# Mutating a minibinder against Complement C1q-like protein 2

A phenylalanine on a target loop is the landmark of this site, with hydrophobic strand residues and an arginine nearby. The target is Complement C1q-like protein 2 from Ovalentaria, and the binder is a 94-residue helical design. All structures and changes in binding described here are computed, not measured.

Target sequence: MKRTGIFPSLLLICSLSAAQLQADSDNKIISHLKQTESQVGEAGNLSEHQQTCTQDINAVLREMSASLAGLKVEVKYLQRDNEAKAKKLELLKQQFQAKAEELEVLKQQHQVQAGELITVKAMANITENQVEALRREGEVKRVAFSASLLASGSGTIGPFNAQTPLVFRHVVANIGNAYNPQTGFFIAPVKGAYHFEVYIYGAGHPSHPTGAALFKNGEHIFIAYHHVINSWTNAANGVTLLLKIGDVVFLRQWQNSRISDSQNHHTTFSGHLLFTM

Starting binder: DEDLTEEEKEEEKLLKDIAAELGLDLMALAANTDDPEEAKRYEKYAFAFFRVANNPDFIPYAIEDLEEALAEAEAKGASPDFIRKLKIALRLVQ

Folding the sequences together gives this model.
């Protein structure tokens, strides 16, 4: 509540608001009331009422002046409090803006990383597919066997008067199951280049050599052969063959020959795929 | 192969065993046959059966050789045991 700070001194007691009077700064009215109080001894009872009314007006004026001073202090306090709150609000706005900018930078970094993650996942999927294709190709290429002649014990096979299929019954390895130890036959499961080796062992004999021949589809390929009279000897031979699916490779013991083996696995037949074609 | 029942696995094993036996019988017959053309034909049948003994994926390629071998065995009066094996093998591949 702001008035010009001057209340009507005489009109408040008698009937009228000082705020409505354009002459509400009338020190003349206050002076006139004080002059009237000085003349009390001459007029009698009416002067006493005027003096009492003047004293009541002065008490009201002092009360209003104290209230105005209190309001001025309160207004100053509220102004300072509002300024302090305005400063806090401005600092809070600055902190909010800084956090909003930081958040925007983090969002951009996250979007870049999300894009990089998508790329890495796509490359990983391509790599996984390439690994699976190589694994499948490698499984098709897993063809290898080695077997020794006797299933157990020691002994000599032959002589026979005709070439006789040899069955190698002690399987050391048969990866891809292309060798059959029940028949002695290797069947090519895939087209490719294959390597075969045979090692034969025999005691010397005056009349019986040691011999085994490799056949492909019934056609003679090679022989491993020796003839010594009185000595234990090994003979070996090997070949690389281009085979088609279903091609048959096996050994025949040579006619009139003797072949020996033991638990030491002297006599062996082995083969493996080098590469597919 | 991966989805075979126990019954189907047992039939596959029986076929492989019979095919191996038939192949060995035919190789022995080829070695004791004087006619070179008959010996080659017996080896052809034996190789077809050995393929089946190693891998059942060869079955479709062996059916004609099985049928021819049976027809020849019946015509020539081969042993009843040999003819029986051929008939069992044909039933198992069909």
């Amino acid at each position: 509540m702001k008035r010009t700070g001057i209340f009507p001194s005489l009109l408040l007691i008698c009937s009228l608001s000082a705020a409505q009077l354009q002459a509400d700064s009338d020190n003349k009215i206050i002076s006139h009331l004080k002059q009237t109080e000085s003349q009390v001894g001459e007029a009698g009872n009416l002067s006493e009422h005027q003096q009492t009314c003047t004293q009541d007006i002065n008490a009201v004026l002092r009360e209003m002046s104290a209230s105005l001073a209190g309001l001025k202090v309160e207004v100053k306090y509220l102004q300072r409090d509002n300024e302090a709150k305005a400063k806090k609000l401005e600092l809070l706005k600055q902190q909010f803006q800084a956090k909003a900018e930081e958040l925007e930078v983090l969002k951009q970094q996250h979007q870049v990383q999300a894009g990089e993650l998508i790329t890495v996942k796509a490359m990983a999927n391509i790599t996984e597919n390439q690994v699976e294709a190589l694994r499948r190709e490698g499984e098709v290429k897993r063809v290898a066997f080695s077997a020794s002649l006797l299933a157990s014990g020691s002994g000599t096979i032959g002589p026979f008067n005709a070439q006789t299929p040899l069955v190698f019954r002690h399987v050391v390895a048969n990866i891809g199951n292309a060798y059959n130890p029940q028949t002695g036959f290797f069947i090519a499961p895939v087209k490719g280049a294959y390597h075969f080796e045979v090692y034969i062992y025999g005691a010397g004999h005056p009349s019986h050599p040691t011999g085994a021949a490799l056949f492909k589809n019934g056609e003679h390929i090679f022989i491993a052969y020796h003839h010594v009279i009185n000595s234990w000897t090994n003979a070996a031979n090997g070949v690389t063959l281009l085979l088609k699916i279903g091609d048959v490779v096996f050994l025949r013991q040579w006619q009139n020959s003797r072949i020996s083996d033991s638990q030491n696995h002297h006599t062996t037949f082995s083969g493996h795929l080098l590469f597919t074609m | 192969d991966e989805d075979l029942t126990e019954e189907e696995k047992e039939e596959e094993k029986l076929l492989k065993d019979i095919a191996a036996e038939l192949g060995l019988d035919l190789m022995a017959l080829a070695a004791n046959t004087d006619d070179p053309e008959e010996a080659k034909r017996y080896e052809k049948y034996a190789f077809a059966f050995f393929r089946v003994a190693n891998n059942p994926d060869f079955i479709p390629y062996a059916i004609e050789d099985l049928e021819e071998a049976l027809a020849e065995a019946e015509a020539k009066g081969a042993s009843p045991d040999f003819i029986r094996k051929l008939k069992i093998a044909l039933r198992l591949v069909q």

That landmark is Phe185. Every residue numbered above 94 belongs to the target, and all the others to the binder. Each variant is built from, and compared with, the current lead, initially the starting binder.

## Phe47 to Asp, Phe50 to Met

Both sit on helix 2. Phe47 lies against Phe185, Asn217, Gly218, Val248 and Phe250, and Phe50 against Thr183 and Phe185. The variant is predicted to bind far less tightly than the current lead. It yields no reliable pose, plausibly because burying a carboxylate among hydrophobic side chains is costly.

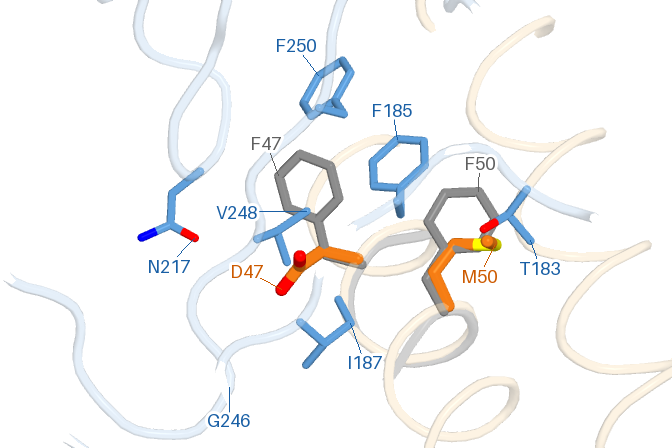
Phe47 to Asp and Phe50 to Met, overlaid on the earlier pose near Phe185 and Val248, with old side chains gray, new ones orange and target residues blue. In every panel, a dashed line is a polar contact in that particular model; only those that persist from model to model count as bonds in the text.

## Phe47 to Asn, Phe58 to Asn

Phe47 covers the Phe185 patch, while Phe58, on helix 3, rests on Ile187, Ile245 and Gly246. These mutations are likely very detrimental to binding. The model cannot place the binder confidently, and small amides probably make poor covers for either nonpolar surface.

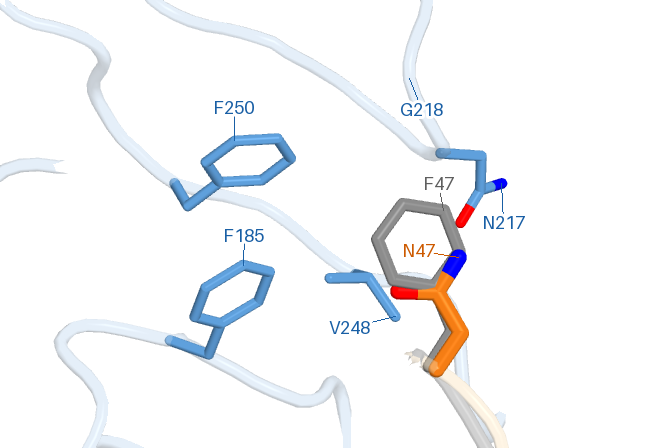
Phe47 to Asn, overlaid on the earlier pose near Phe185, Val248 and Phe250.

## Asp57 to Lys, Tyr61 to Met

Neither helix 3 residue has a steady target contact. Predicted affinity after these mutations improves. Lys57 hydrogen-bonds to the Pro189 backbone, and Met61 grazes Ile245 and Gly246. Lysine's reach and donor group may extend the interface, though either mutation could be responsible. This variant becomes the current lead.

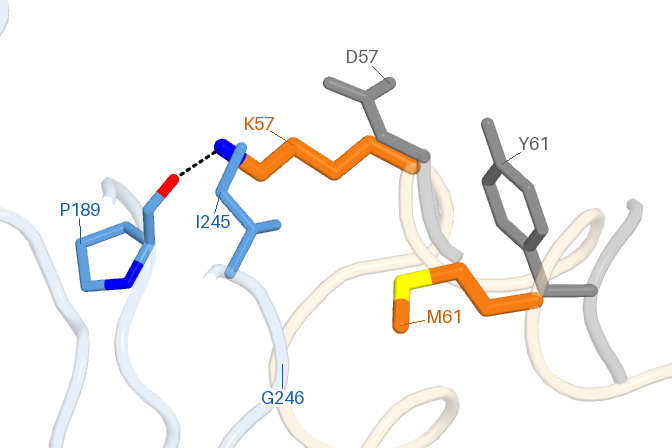
Asp57 to Lys and Tyr61 to Met beside Pro189, Ile245 and Gly246.

## Asn54 to Trp, Phe58 to Leu

Asn54, on helix 2, hydrogen-bonds to Asn180 and the Ala178 backbone, and shares Ile187 with Phe58. Computed affinity moves sharply downward. No dependable pose emerges. Tryptophan may crowd the loop, and leucine may cover less surface than the ring it replaces.

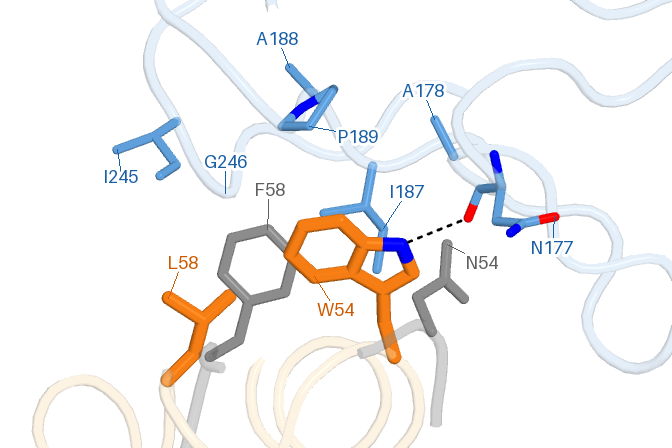
Asn54 to Trp and Phe58 to Leu near Ala178, Ile187 and Ile245.

## Met27 to Asp, Glu43 to Leu

Met27, on helix 1, touches Pro165 and Phe250, while Glu43, on helix 2, forms a salt bridge with Arg252. The modelled complex is much weaker than the current lead's. Its pose is uncertain. Putting charge on a nonpolar patch and removing the arginine's partner could both hurt.

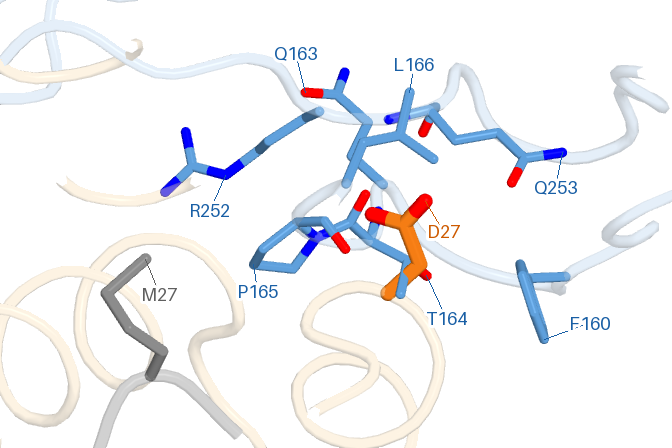
Met27 to Asp, overlaid on the earlier pose near Pro165 and Arg252.

## Phe47 to Gln, Arg51 to Glu

Phe47 sits on its hydrophobic patch. One turn along, Arg51 leans on Ile187 and Gly246 and hydrogen-bonds to the Gly246 backbone. The pair is expected to be highly damaging. No convincing pose remains, perhaps because glutamine lacks the ring's surface and glutamate cannot donate a hydrogen bond to a backbone carbonyl.

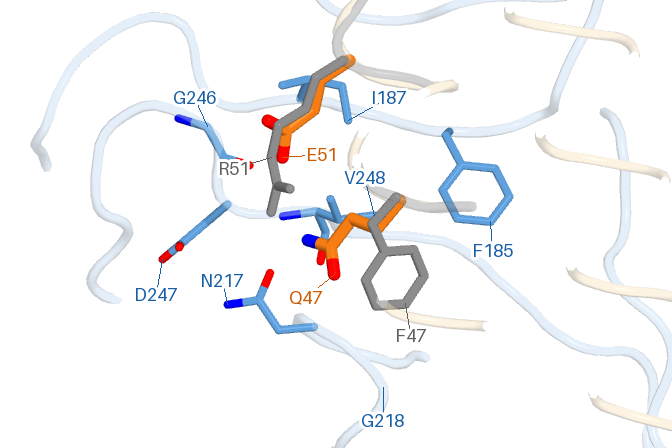
Phe47 to Gln and Arg51 to Glu, overlaid on the earlier pose near Phe185, Ile187 and Gly246.

## Ala20 to Glu, Glu43 to Trp

Ala20, on helix 1, just brushes Gln182 and Thr183, and Glu43 pairs with Arg252. Predicted affinity is greatly reduced. Glu20 hydrogen-bonds to Asn180 and Trp43 meets Pro165, but the salt bridge is gone. So are the Met27–Phe250 and Phe47–Gly218 contacts and the Asn54–Ala178 hydrogen bond, suggesting that the binder sits less well overall.

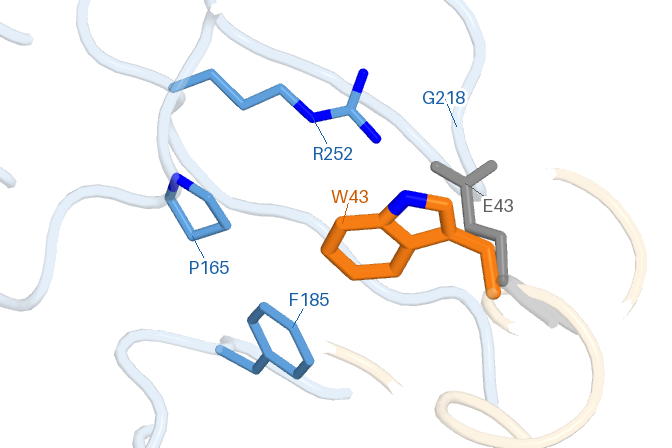
Glu43 to Trp near Pro165, Phe185 and Arg252.

## Thr5 to Asp, Asn54 to Ser

Thr5 lies in a loop with no steady target contact, whereas Asn54 bonds to Ala178 and Asn180. Computed affinity hardly moves. Ser54 keeps the Ile187 contact without those hydrogen bonds, Asp5 stays clear of the target, and Leu24 gains contact with Thr183. The bonds appear dispensable, at least with a small replacement. The current lead stays.

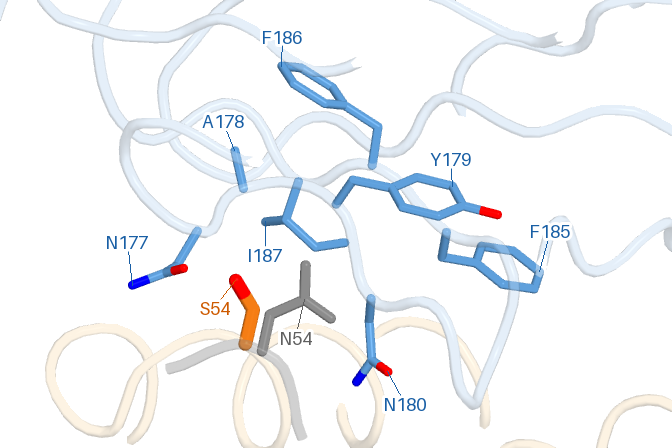
Asn54 to Ser near Ala178, Asn180 and Ile187.

## Phe47 to Ala, Lys57 to Arg

Phe47 spans the surface from Phe185 to Phe250, and Lys57 bonds to the Pro189 backbone. This variant is predicted to bind much more weakly. Arg57 preserves the hydrogen bond, while Ala47 only skims Val248. Lost ring packing is the likelier cause, and would fit the polar replacements too.

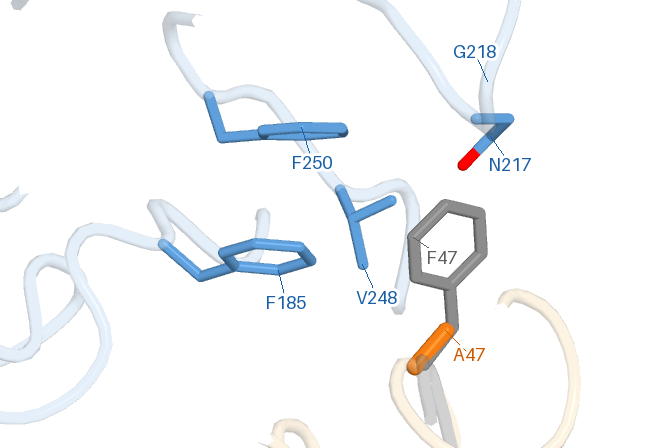
Phe47 to Ala near Phe185, Val248 and Phe250.

## Asp17 to Ser, Met27 to Trp

Asp17, on helix 1, lightly touches Gln182, and Met27 meets Pro165 and Phe250. The mutations are likely detrimental to binding. Ser17 leaves the target, while Trp27 adds Phe185 and Arg252 to its contacts. Asn54 gains a bond to the Phe185 backbone and Lys57 settles against Pro189, but Phe47 loses Gly218. The bulky indole may be nudging Phe47 aside.

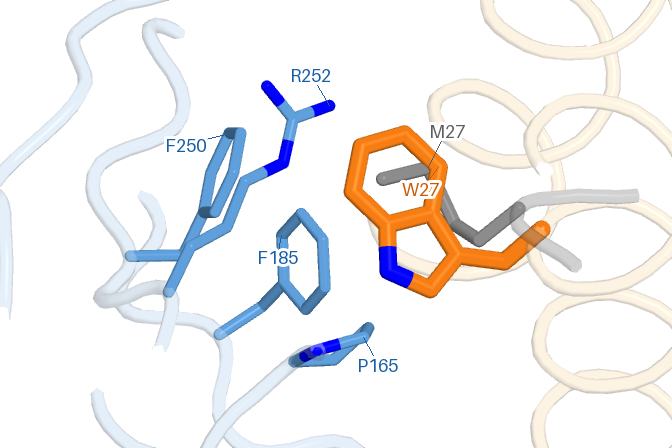
Met27 to Trp near Pro165, Phe185, Phe250 and Arg252.

## Phe50 to Met, Arg51 to Glu

Phe50 rests on Thr183 and Phe185, and Arg51 on Ile187 and Gly246. Expected affinity drops steeply. The binder finds no trustworthy pose, even with Phe47 intact. Losing the aromatic contact, the backbone hydrogen bond or both could explain it.

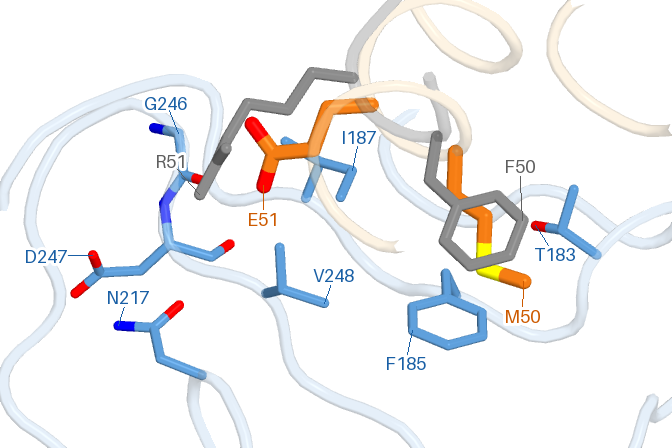
Phe50 to Met and Arg51 to Glu, overlaid on the earlier pose near Phe185, Ile187 and Gly246.

## Asn55 to Ser, Leu66 to Met

Asn55 is in a loop and Leu66 on helix 3, neither in steady contact with the target. Computed affinity moves upward. The new residues make no steady contact either, so the interface does not explain the gain. This variant becomes the current lead.

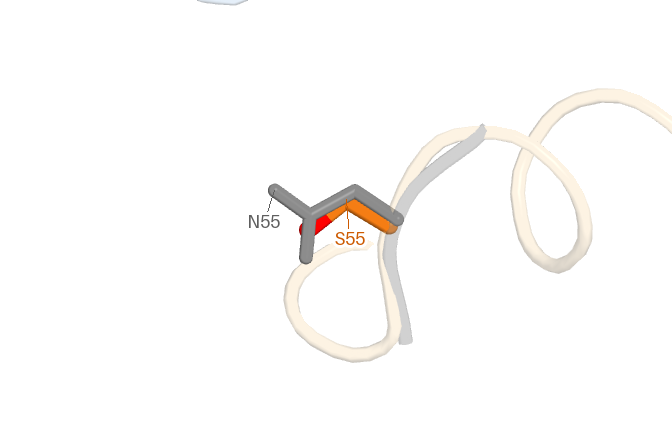
Asn55 to Ser, with no target residue close enough to draw.

## Asp17 to Ser, Thr33 to Ser

Asp17 brushes Gln182, and the loop residue Thr33 has no steady partner. The variant is predicted to bind about as tightly as the current lead, which stays. Neither serine engages the target, and Arg51 loses its packing against Gly246. Ser17 seems harmless here, pointing to Trp27 as the earlier problem.

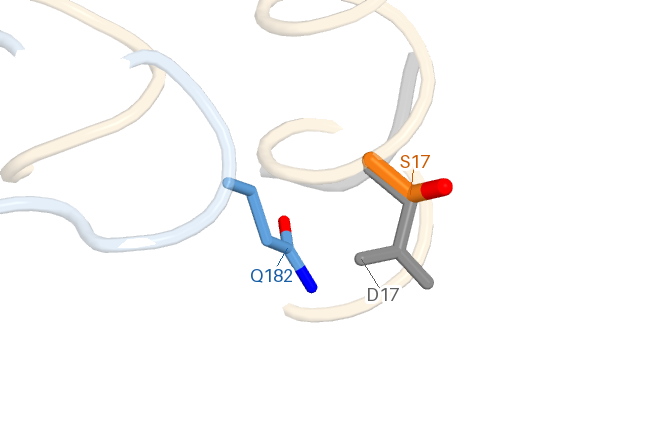
Asp17 to Ser near Gln182.

## Met27 to Gln, Arg51 to Glu

Met27 now touches Phe250, while Arg51 bonds to the Gly246 backbone. The combination is likely very unfavorable for binding. As in the other Glu51 variants, no reliable pose forms. That casts suspicion on the charge reversal, although it never appears alone and polar Gln27 may contribute.

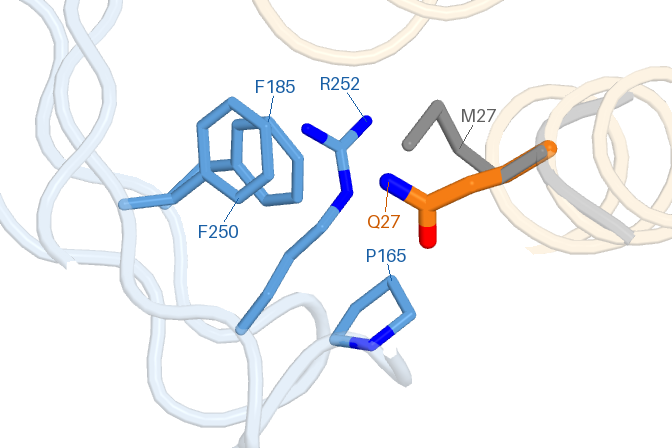
Met27 to Gln, overlaid on the earlier pose near Pro165, Phe185 and Phe250.

## Ala53 to His, Phe58 to Met

Ala53, on helix 2, grazes Asn180, and Phe58 covers Ile187, Ile245 and Gly246. Modelled affinity is much reduced. His53 bonds to Asn180 and Met27 gains Phe185, but Met58 misses Ile245, and Asn54 and Lys57 lose their hydrogen bonds to the target. Histidine's bulk or the missing ring may unseat this end of the binder.

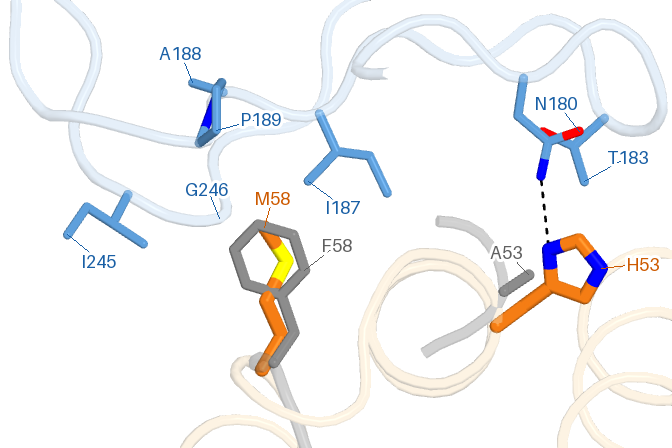
Ala53 to His and Phe58 to Met near Asn180, Ile187 and Ile245.

## Ala20 to Lys, Phe58 to Asp

Ala20 sits at the edge of Gln182 and Thr183, and Phe58 on the isoleucine patch. Predicted affinity falls a long way. The model offers no confident placement. Aspartate probably suits that greasy surface poorly, and Lys20 may add crowding.

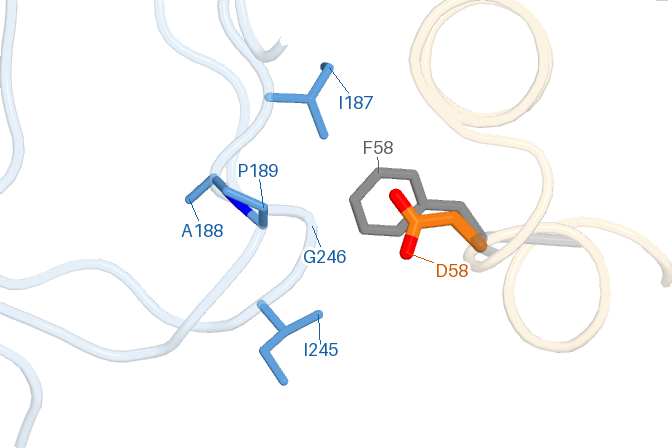
Phe58 to Asp, overlaid on the earlier pose near Ile187, Ile245 and Gly246.

## Phe50 to Tyr, Asn54 to Ile

Phe50 contacts Thr183 and Phe185, and Asn54 bonds to Ala178 and Asn180. The complex is predicted to be far weaker than the current lead's. Tyr50 keeps the same partners, while Ile54 presses against Ile187 and the loop from Asn177 to Asn180. Since Ser54 is tolerated, lost hydrogen bonds are an unlikely explanation by themselves. Branched bulk at 54 or the added hydroxyl at 50 may fit badly.

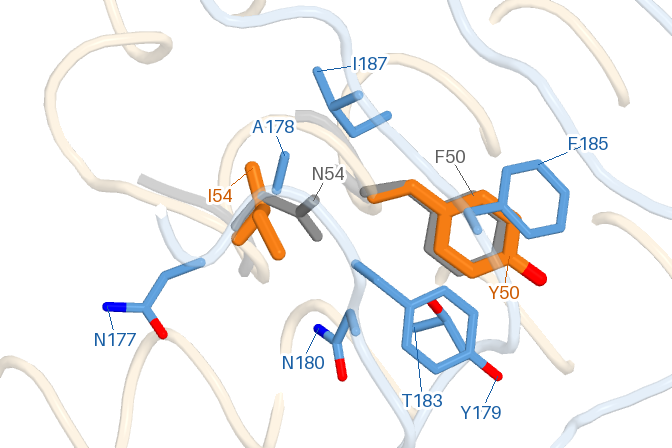
Phe50 to Tyr and Asn54 to Ile near Ala178, Asn180, Phe185 and Ile187.

## What this target wants

The best design carries Asn55 to Ser, Asp57 to Lys, Tyr61 to Met and Leu66 to Met. It is predicted to bind better than the start, with a confidently modelled interface.

Final binder: DEDLTEEEKEEEKLLKDIAAELGLDLMALAANTDDPEEAKRYEKYAFAFFRVANSPKFIPMAIEDMEEALAEAEAKGASPDFIRKLKIALRLVQ

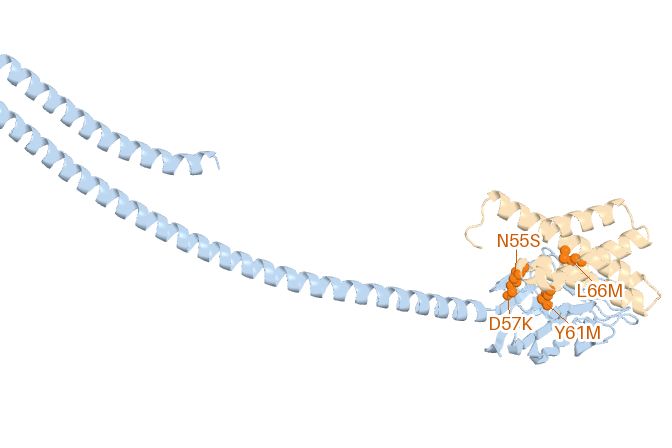
The final complex, with the target pale blue, the binder pale orange and side chains that differ from the start as orange spheres.

The predictions favor an aromatic core: Phe47 over Phe185, Val248 and Phe250, Phe50 beside Thr183 and Phe185, and Phe58 on Ile187 and Ile245. Around it, they favor flexible, nonpolar Met27 at Phe250, acidic Glu43 opposite Arg252, and long hydrogen-bond donors at 51 and 57 reaching the Gly246 and Pro189 backbones. Position 54 accepts small polar Asn or Ser, and Met61 adds a contact with Gly246.

Because the mutations come in pairs, each individual preference is an inference. The predictions argue against shrinking the core rings or making them polar, reversing the charge at 51, giving up the salt bridge, and adding bulk at 20, 27, 53 or 54, even when that bulk makes new contacts.